# A minibinder against a putative Salmonella dehydrogenase

The target was a putative dehydrogenase protein from Salmonella enterica I.

Target sequence: MQRLTVYSHPLRIIWQEAPIGRLLQGATPVYAKTLISRLFTLCAQAHSAAAALLLFPEEKPDMQAAQQELARETLRRALTDWLPLFSHRQATAEEWALLRRGELSPLTSTIFFDDDPQTWLAAGVKGWEAWFLQERSETARWLAASV

Starting binder sequence: MIFSLVFLFPGKDGGIVFLQITIIQKEDGKVVIKITASNIDDDGNSVSLIIKLTISPDDSVLRVTYIKRNNDDDDDDDVEERIYRFKN

Backbone model:
Amino acid sequence: MQRLTVYSHPLRIIWQEAPIGRLLQGATPVYAKTLISRLFTLCAQAHSAAAALLLFPEEKPDMQAAQQELARETLRRALTDWLPLFSHRQATAEEWALLRRGELSPLTSTIFFDDDPQTWLAAGVKGWEAWFLQERSETARWLAASV
Amino acid sequence: MIFSLVFLFPGKDGGIVFLQITIIQKEDGKVVIKITASNIDDDGNSVSLIIKLTISPDDSVLRVTYIKRNNDDDDDDDVEERIYRFKN
């Protein structure tokens, strides 16, 4: 079994030597997606930090840019995987264009919160209940369809 | 079986909103969905939301538990529960 902790090589070798293929043998699609999401999130943060140190050793990485890149990557996974599997549709050309331009707020609102994330988090139970019942985001619609 | 997605969103005030959605599909067909969201501000103070949805097909009931937690201090959790009957 390949280990995630083999670091003598660049990220390409980590993914090739990662136990993804062995962990996925016999696994259901839902279980496989869970493992990939966790491994990808951890590796993306490590990769970004390592690249910044190698390319700009005298300069601290721009953490806001790194956070935007992580959010862009996770939204790309949402367009690629979430919408077909759970919303039963493909991402539209406009949704892809928003992602390419880095305009993440409309995707975040449409797919998850029907608002910005901090306002949604601060809304309280009445606000979260309204969000769930109004079904204005793909996540709320998926939750409603799951019951 | 467990399916989990993790998302990061930049905050307007320099904070970070962290969102994790975990889906647990049990062998008997029951589904548990756990949504965990938190915001950590510049001072390290955090507010966390935990929403747990328990879907029982036999009862046609969705149970939703909302938990608000400050600074990982579960002694002061603000907990509310809602029960929804869903239609076929």

All structures and binding outcomes here were computed, and none was measured.

## The binder's strands and the surface near target Thr74

With K52H, predicted affinity improved over the starting design. The start had no reliable placement on the target, whereas this variant settled into one. Yet binder His52, on strand 4, made no lasting contact with the target, so its contacts did not explain the gain. K52H was carried forward.

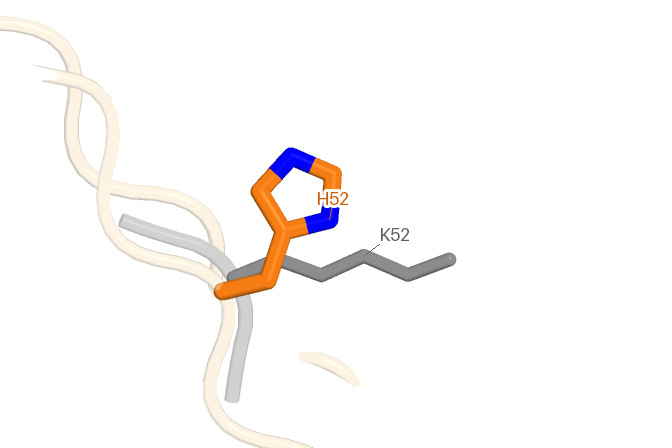
K52H, with the old binder laid onto the new pose, the old side chain gray and the new one orange; target residues, blue in other close-ups, are too distant to be drawn. Throughout, dashed lines are the polar contacts of just the one model drawn; the description keeps to bonds found in a majority of the models.

Given Q25L, predicted binding dropped below that of the best design so far. Binder Gln25, on strand 2, had no consistent partner on the target, but with leucine there the pose became uncertain. No lost contact accounted for this, and glutamine stayed.

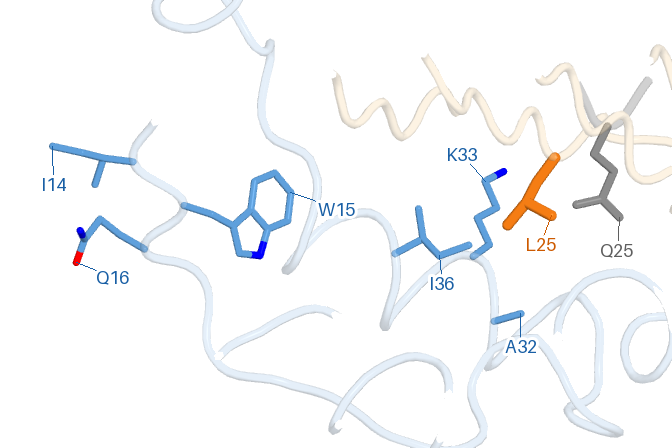
Q25L, with target residues including Ile14, Trp15 and Gln16.

L8K yielded a binder expected to grip the target far less firmly than the best design so far. On strand 1, binder Leu8 had rested against target Ala46 and Ala50 and made a backbone hydrogen bond to target Thr74. The lysine variant could not be placed reliably and was dropped. Burying a charge against alanine methyl groups was probably too costly.

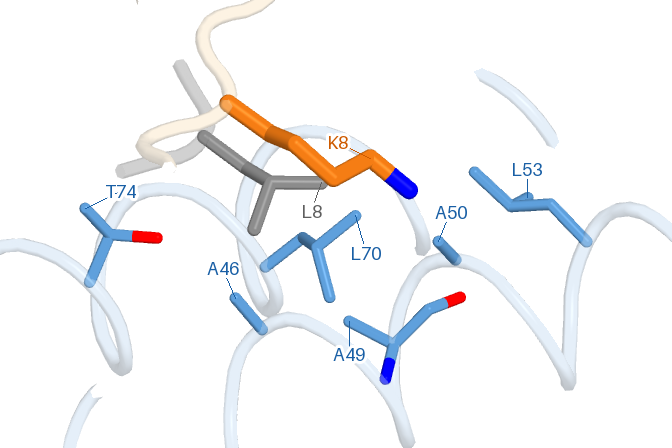
L8K, with target residues including Ala46, Ala50 and Thr74.

The Q25M variant was predicted to bind less tightly than the best design so far. Methionine removed the polar amide of binder Gln25, which had no stable target contact to lose. The binder's placement nonetheless became unclear, and the edit was set aside.

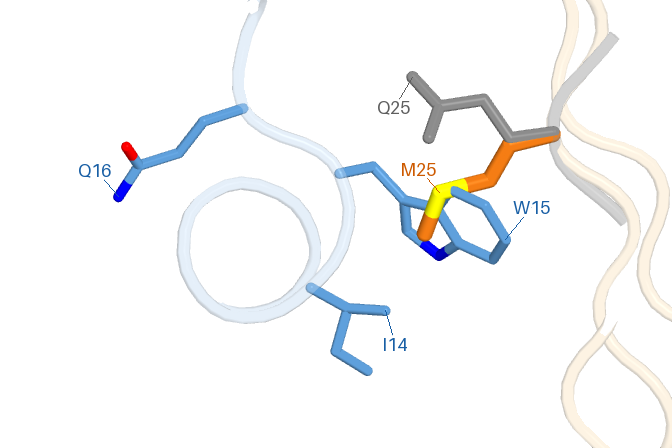
Q25M laid onto the earlier design's pose, beside target Ile14, Trp15 and Gln16.

With L8W, modelled affinity stayed about level with the best design so far. Binder Trp8 kept the backbone hydrogen bond to target Thr74 but leaned on target Leu70 in place of Ala46 and Ala50. Taken with L8K, this suggested that hydrophobic character mattered more here than exact size. With no clear gain, leucine was retained.

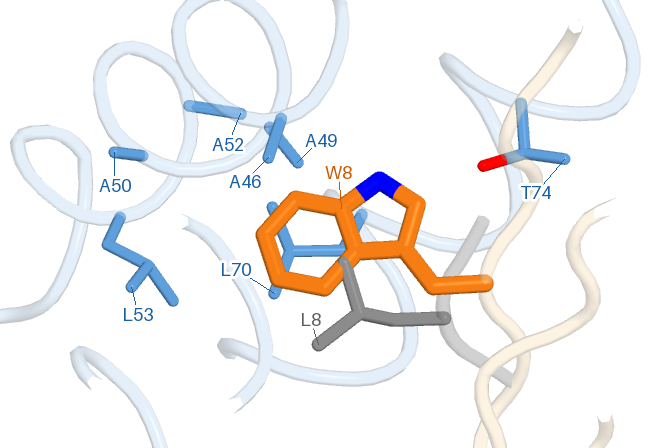
L8W, with target residues including Ala46, Ala50, Leu70 and Thr74.

## The binder's Lys12 loop and its flanking strands

Computed binding fell with K12Y, relative to the best design so far. Binder Lys12, in a loop, had formed a salt bridge with target Asp116 and a backbone hydrogen bond to target Gln118. Tyrosine cannot supply the positive charge, and its ring may have suited this polar spot poorly. The variant had no well-defined pose and was discarded.

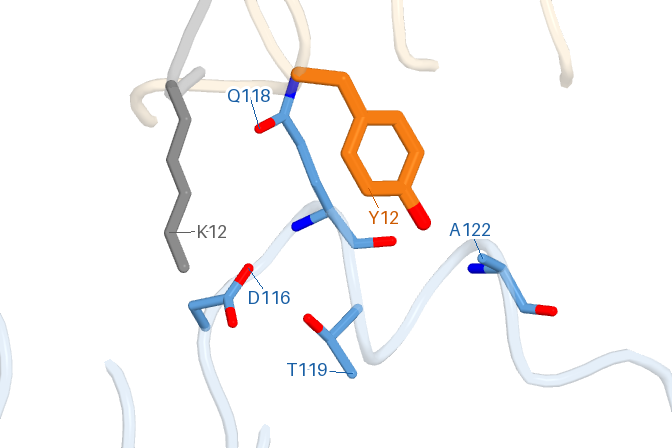
K12Y laid onto the earlier design's pose, near target Asp116, Gln118, Thr119 and Ala122.

Q25R gave a binder predicted to hold the target less firmly than the best design so far. Like leucine and methionine, arginine left the pose unresolved, although binder Gln25 had no persistent hold on the target. Added hydrophobicity alone therefore could not explain the losses at this position. Glutamine was kept.

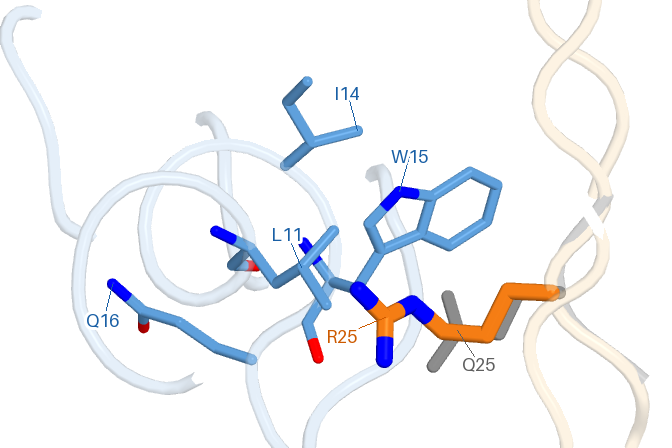
Q25R laid onto the earlier design's pose, near target Leu11, Ile14, Trp15 and Gln16.

The F9Y complex was modelled as far weaker than that of the best design so far. Binder Phe9, on strand 1, had nestled among target Thr74, Thr108, Phe112, Phe113 and Pro117. Tyrosine adds only a hydroxyl, but this largely nonpolar pocket probably lacked the room or a hydrogen-bond partner for it. No convincing pose remained, and the edit was dropped.

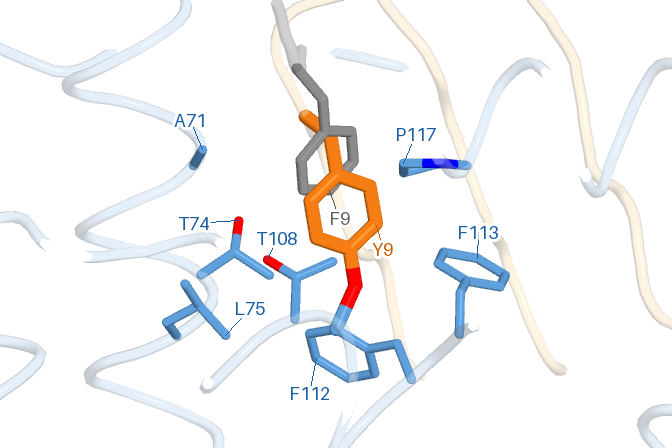
F9Y, with target residues including Thr74, Thr108, Phe112, Phe113 and Pro117.

## Across the binder's strands 6, 3 and 2

With R82H, predicted affinity diminished against the best design so far. Binder Arg82, on strand 6, had lain against target Glu129 and formed a salt bridge with it. Histidine is shorter and mostly uncharged at neutral pH, so it likely could not sustain that pairing. The pose became doubtful, and arginine stayed.

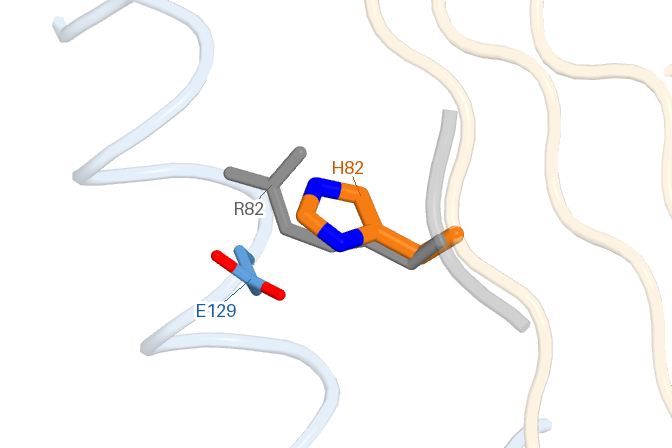
R82H laid onto the earlier design's pose, beside target Glu129.

Given A37P, modelled binding dropped far below that of the best design so far. Binder Ala37, on strand 3, had tucked against target Trp120 and Leu121. Proline lacks a backbone amide hydrogen and restricts the chain's geometry, so it may have distorted the strand. The variant found no dependable placement and was rejected.

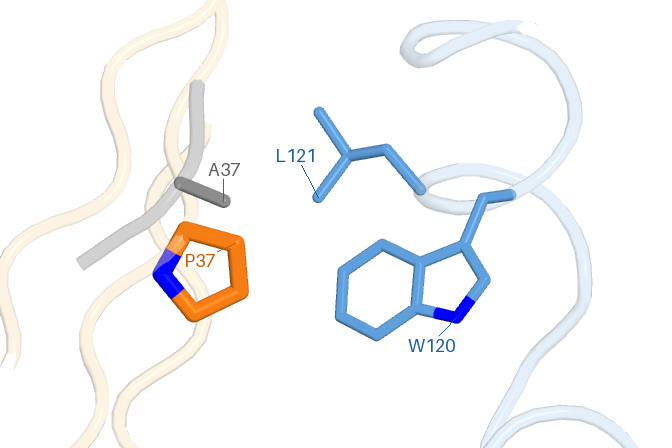
A37P, beside target Trp120 and Leu121.

Q25V yielded a binder expected to grip far less firmly than the best design so far, and it was not kept. Again a binder residue with no regular target contact was replaced, and again the pose became uncertain. Valine generally suits strands, so neither strand preference nor the contacts explained so large a loss.

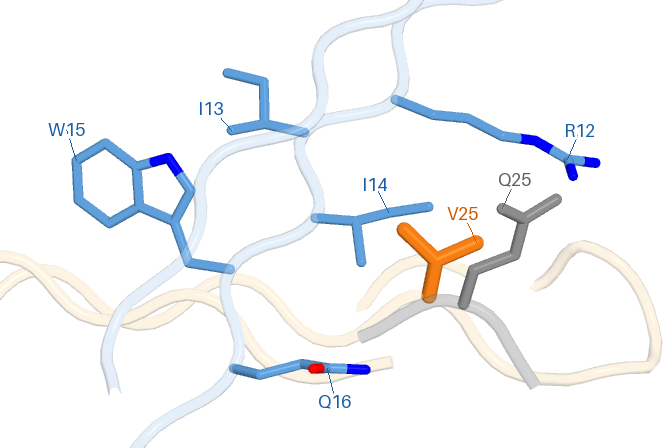
Q25V, with target Arg12, Ile13, Ile14, Trp15 and Gln16.

## The phenylalanines of binder strand 1

The F7T variant was predicted to bind far less tightly than the best design so far. Binder Phe7 had pressed against target Thr74, Trp82 and Phe112. Small, polar threonine presumably could not fill the space beside those aromatic rings. No reliable pose survived, and phenylalanine was retained.

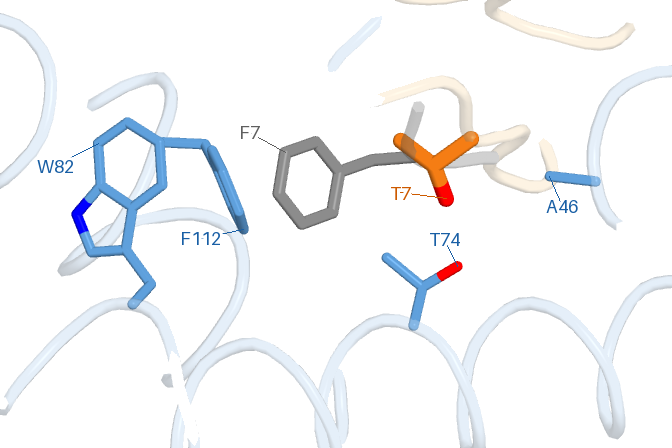
F7T laid onto the earlier design's pose, with target Ala46, Thr74, Trp82 and Phe112.

With F3M, computed affinity was lower than in the best design so far. Binder Phe3 had no sustained target contact at this stage, yet exchanging its ring for a flexible methionine left the binder without a clear placement. The contacts offered no reason, and the edit was set aside.

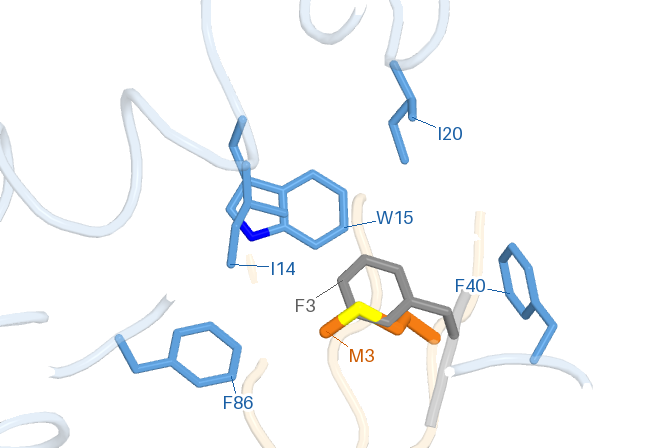
F3M laid onto the earlier design's pose, near target Ile14, Trp15, Ile20, Phe40 and Phe86.

## Along the binder's strands 3 and 6

Predicted binding fell sharply with A37G, compared with the best design so far. Glycine removed the methyl group that binder Ala37 had set against target Trp120 and Leu121, and the pose was no longer defined. Together with A37P, this suggested a need for both nonpolar contact and a regular strand backbone. Alanine stayed.

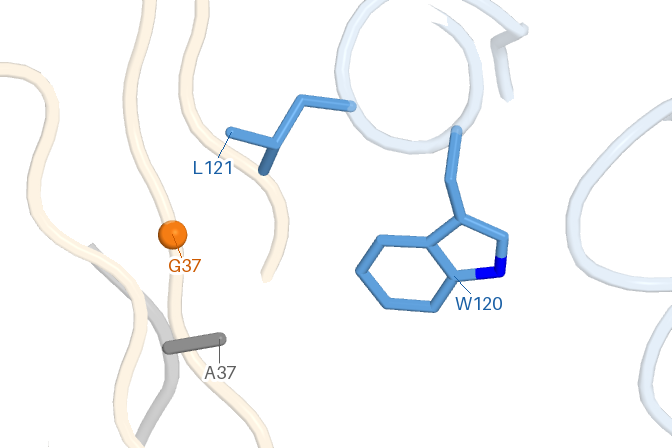
A37G, beside target Trp120 and Leu121.

I33M gave a binder modelled to hold the target less firmly than the best design so far. Binder Ile33, on strand 3, had sat against target Trp142 and Leu143. Methionine is also hydrophobic, so isoleucine's stiffer, branched shape may have been what counted. The variant's placement was unreliable, and it was discarded.

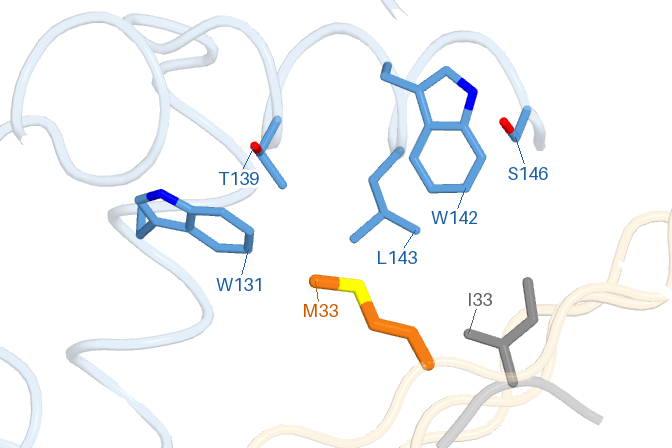
I33M, with target residues including Trp142, Leu143 and Ser146.

The E80D complex was predicted to be less tight than that of the best design so far. Binder Glu80, on strand 6, had rested on target Val125. Aspartate keeps the charge but is a methylene shorter, which pointed to reach or strand preference as the likely problem. The pose became uncertain, and glutamate was kept.

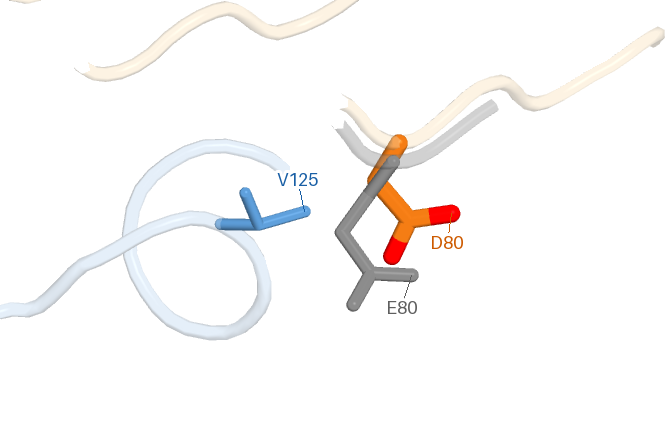
E80D, beside target Val125.

With I40V, predicted affinity improved greatly over the best design so far. Neither isoleucine nor valine at binder position 40, on strand 3, kept a steady contact with the target, but the pose shifted. Binder Phe3 now met target Leu85, while binder Lys12 and Asp13 gained backbone hydrogen bonds to target Asp116 and Gln118, respectively. In exchange, binder Lys12 gave up its salt bridge with target Asp116, binder Leu53 left target Phe132, and binder Leu62 left target Val147. The slightly smaller side chain may have let the binder seat differently, though the contacts did not reveal how. I40V was carried forward.

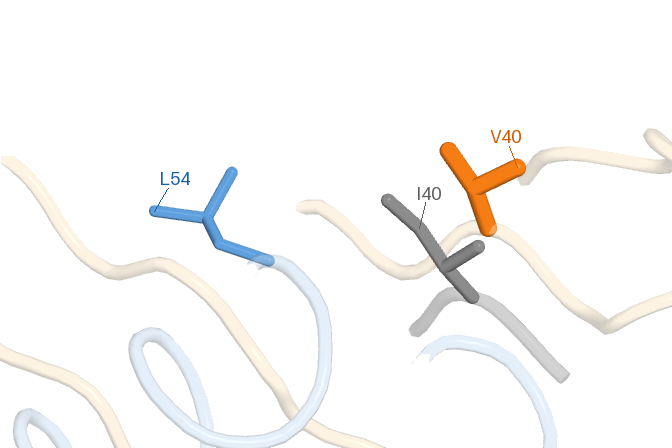
I40V, near target Leu54.

## The interface as a whole

The best design overall was K52H+I40V, which had a confidently modelled interface and was predicted to bind far better than the start.

Final binder sequence: MIFSLVFLFPGKDGGIVFLQITIIQKEDGKVVIKITASNVDDDGNSVSLIIHLTISPDDSVLRVTYIKRNNDDDDDDDVEERIYRFKN

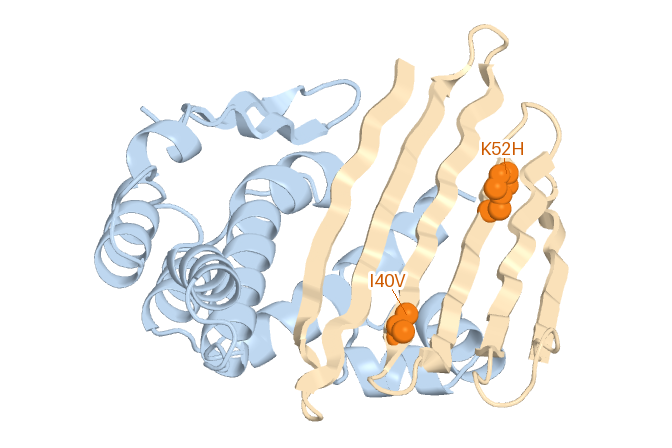
The final complex, with the target pale blue, the binder pale orange and the side chains changed by K52H+I40V as orange spheres.

The predictions favored a broad hydrophobic face of binder strands laid across the target's helices. On strand 1, binder Phe7 met target Thr74, Ala78 and Phe112, and binder Phe9 filled the pocket around target Phe112, Phe113 and Pro117. Both did best as nonpolar rings. Binder position 8 accepted leucine or tryptophan in the earlier pose. On strand 3, the preferred residues were alanine at binder position 37, against target Trp120, and branched isoleucine at binder position 33, against target Trp142.

Other contacts extended this face, though no edit tested them. Binder Leu5 and Ile21 lay against target Trp82, and binder Leu49, Ile51, Leu62 and Val64 gathered around target Trp128. Binder Tyr66 hydrogen-bonded to the backbone of target Leu121, and binder Tyr84 to target Glu129.

Among the polar contacts, the predictions favored long, charged side chains: binder Arg82 paired with target Glu129, binder Glu80 reaching target Val125, and binder Lys12 beside target Asp116, although that last salt bridge was absent from the final pose. Positions without steady contacts also counted, with histidine favored at binder position 52, valine at 40 and glutamine at 25, for reasons that remained unclear.

The changes to avoid, by these predictions, were putting a charge or hydroxyl into the nonpolar contacts of strand 1, shrinking its aromatic rings, shortening the charged side chains of strand 6, and placing proline or glycine where strand 3 crossed target Trp120.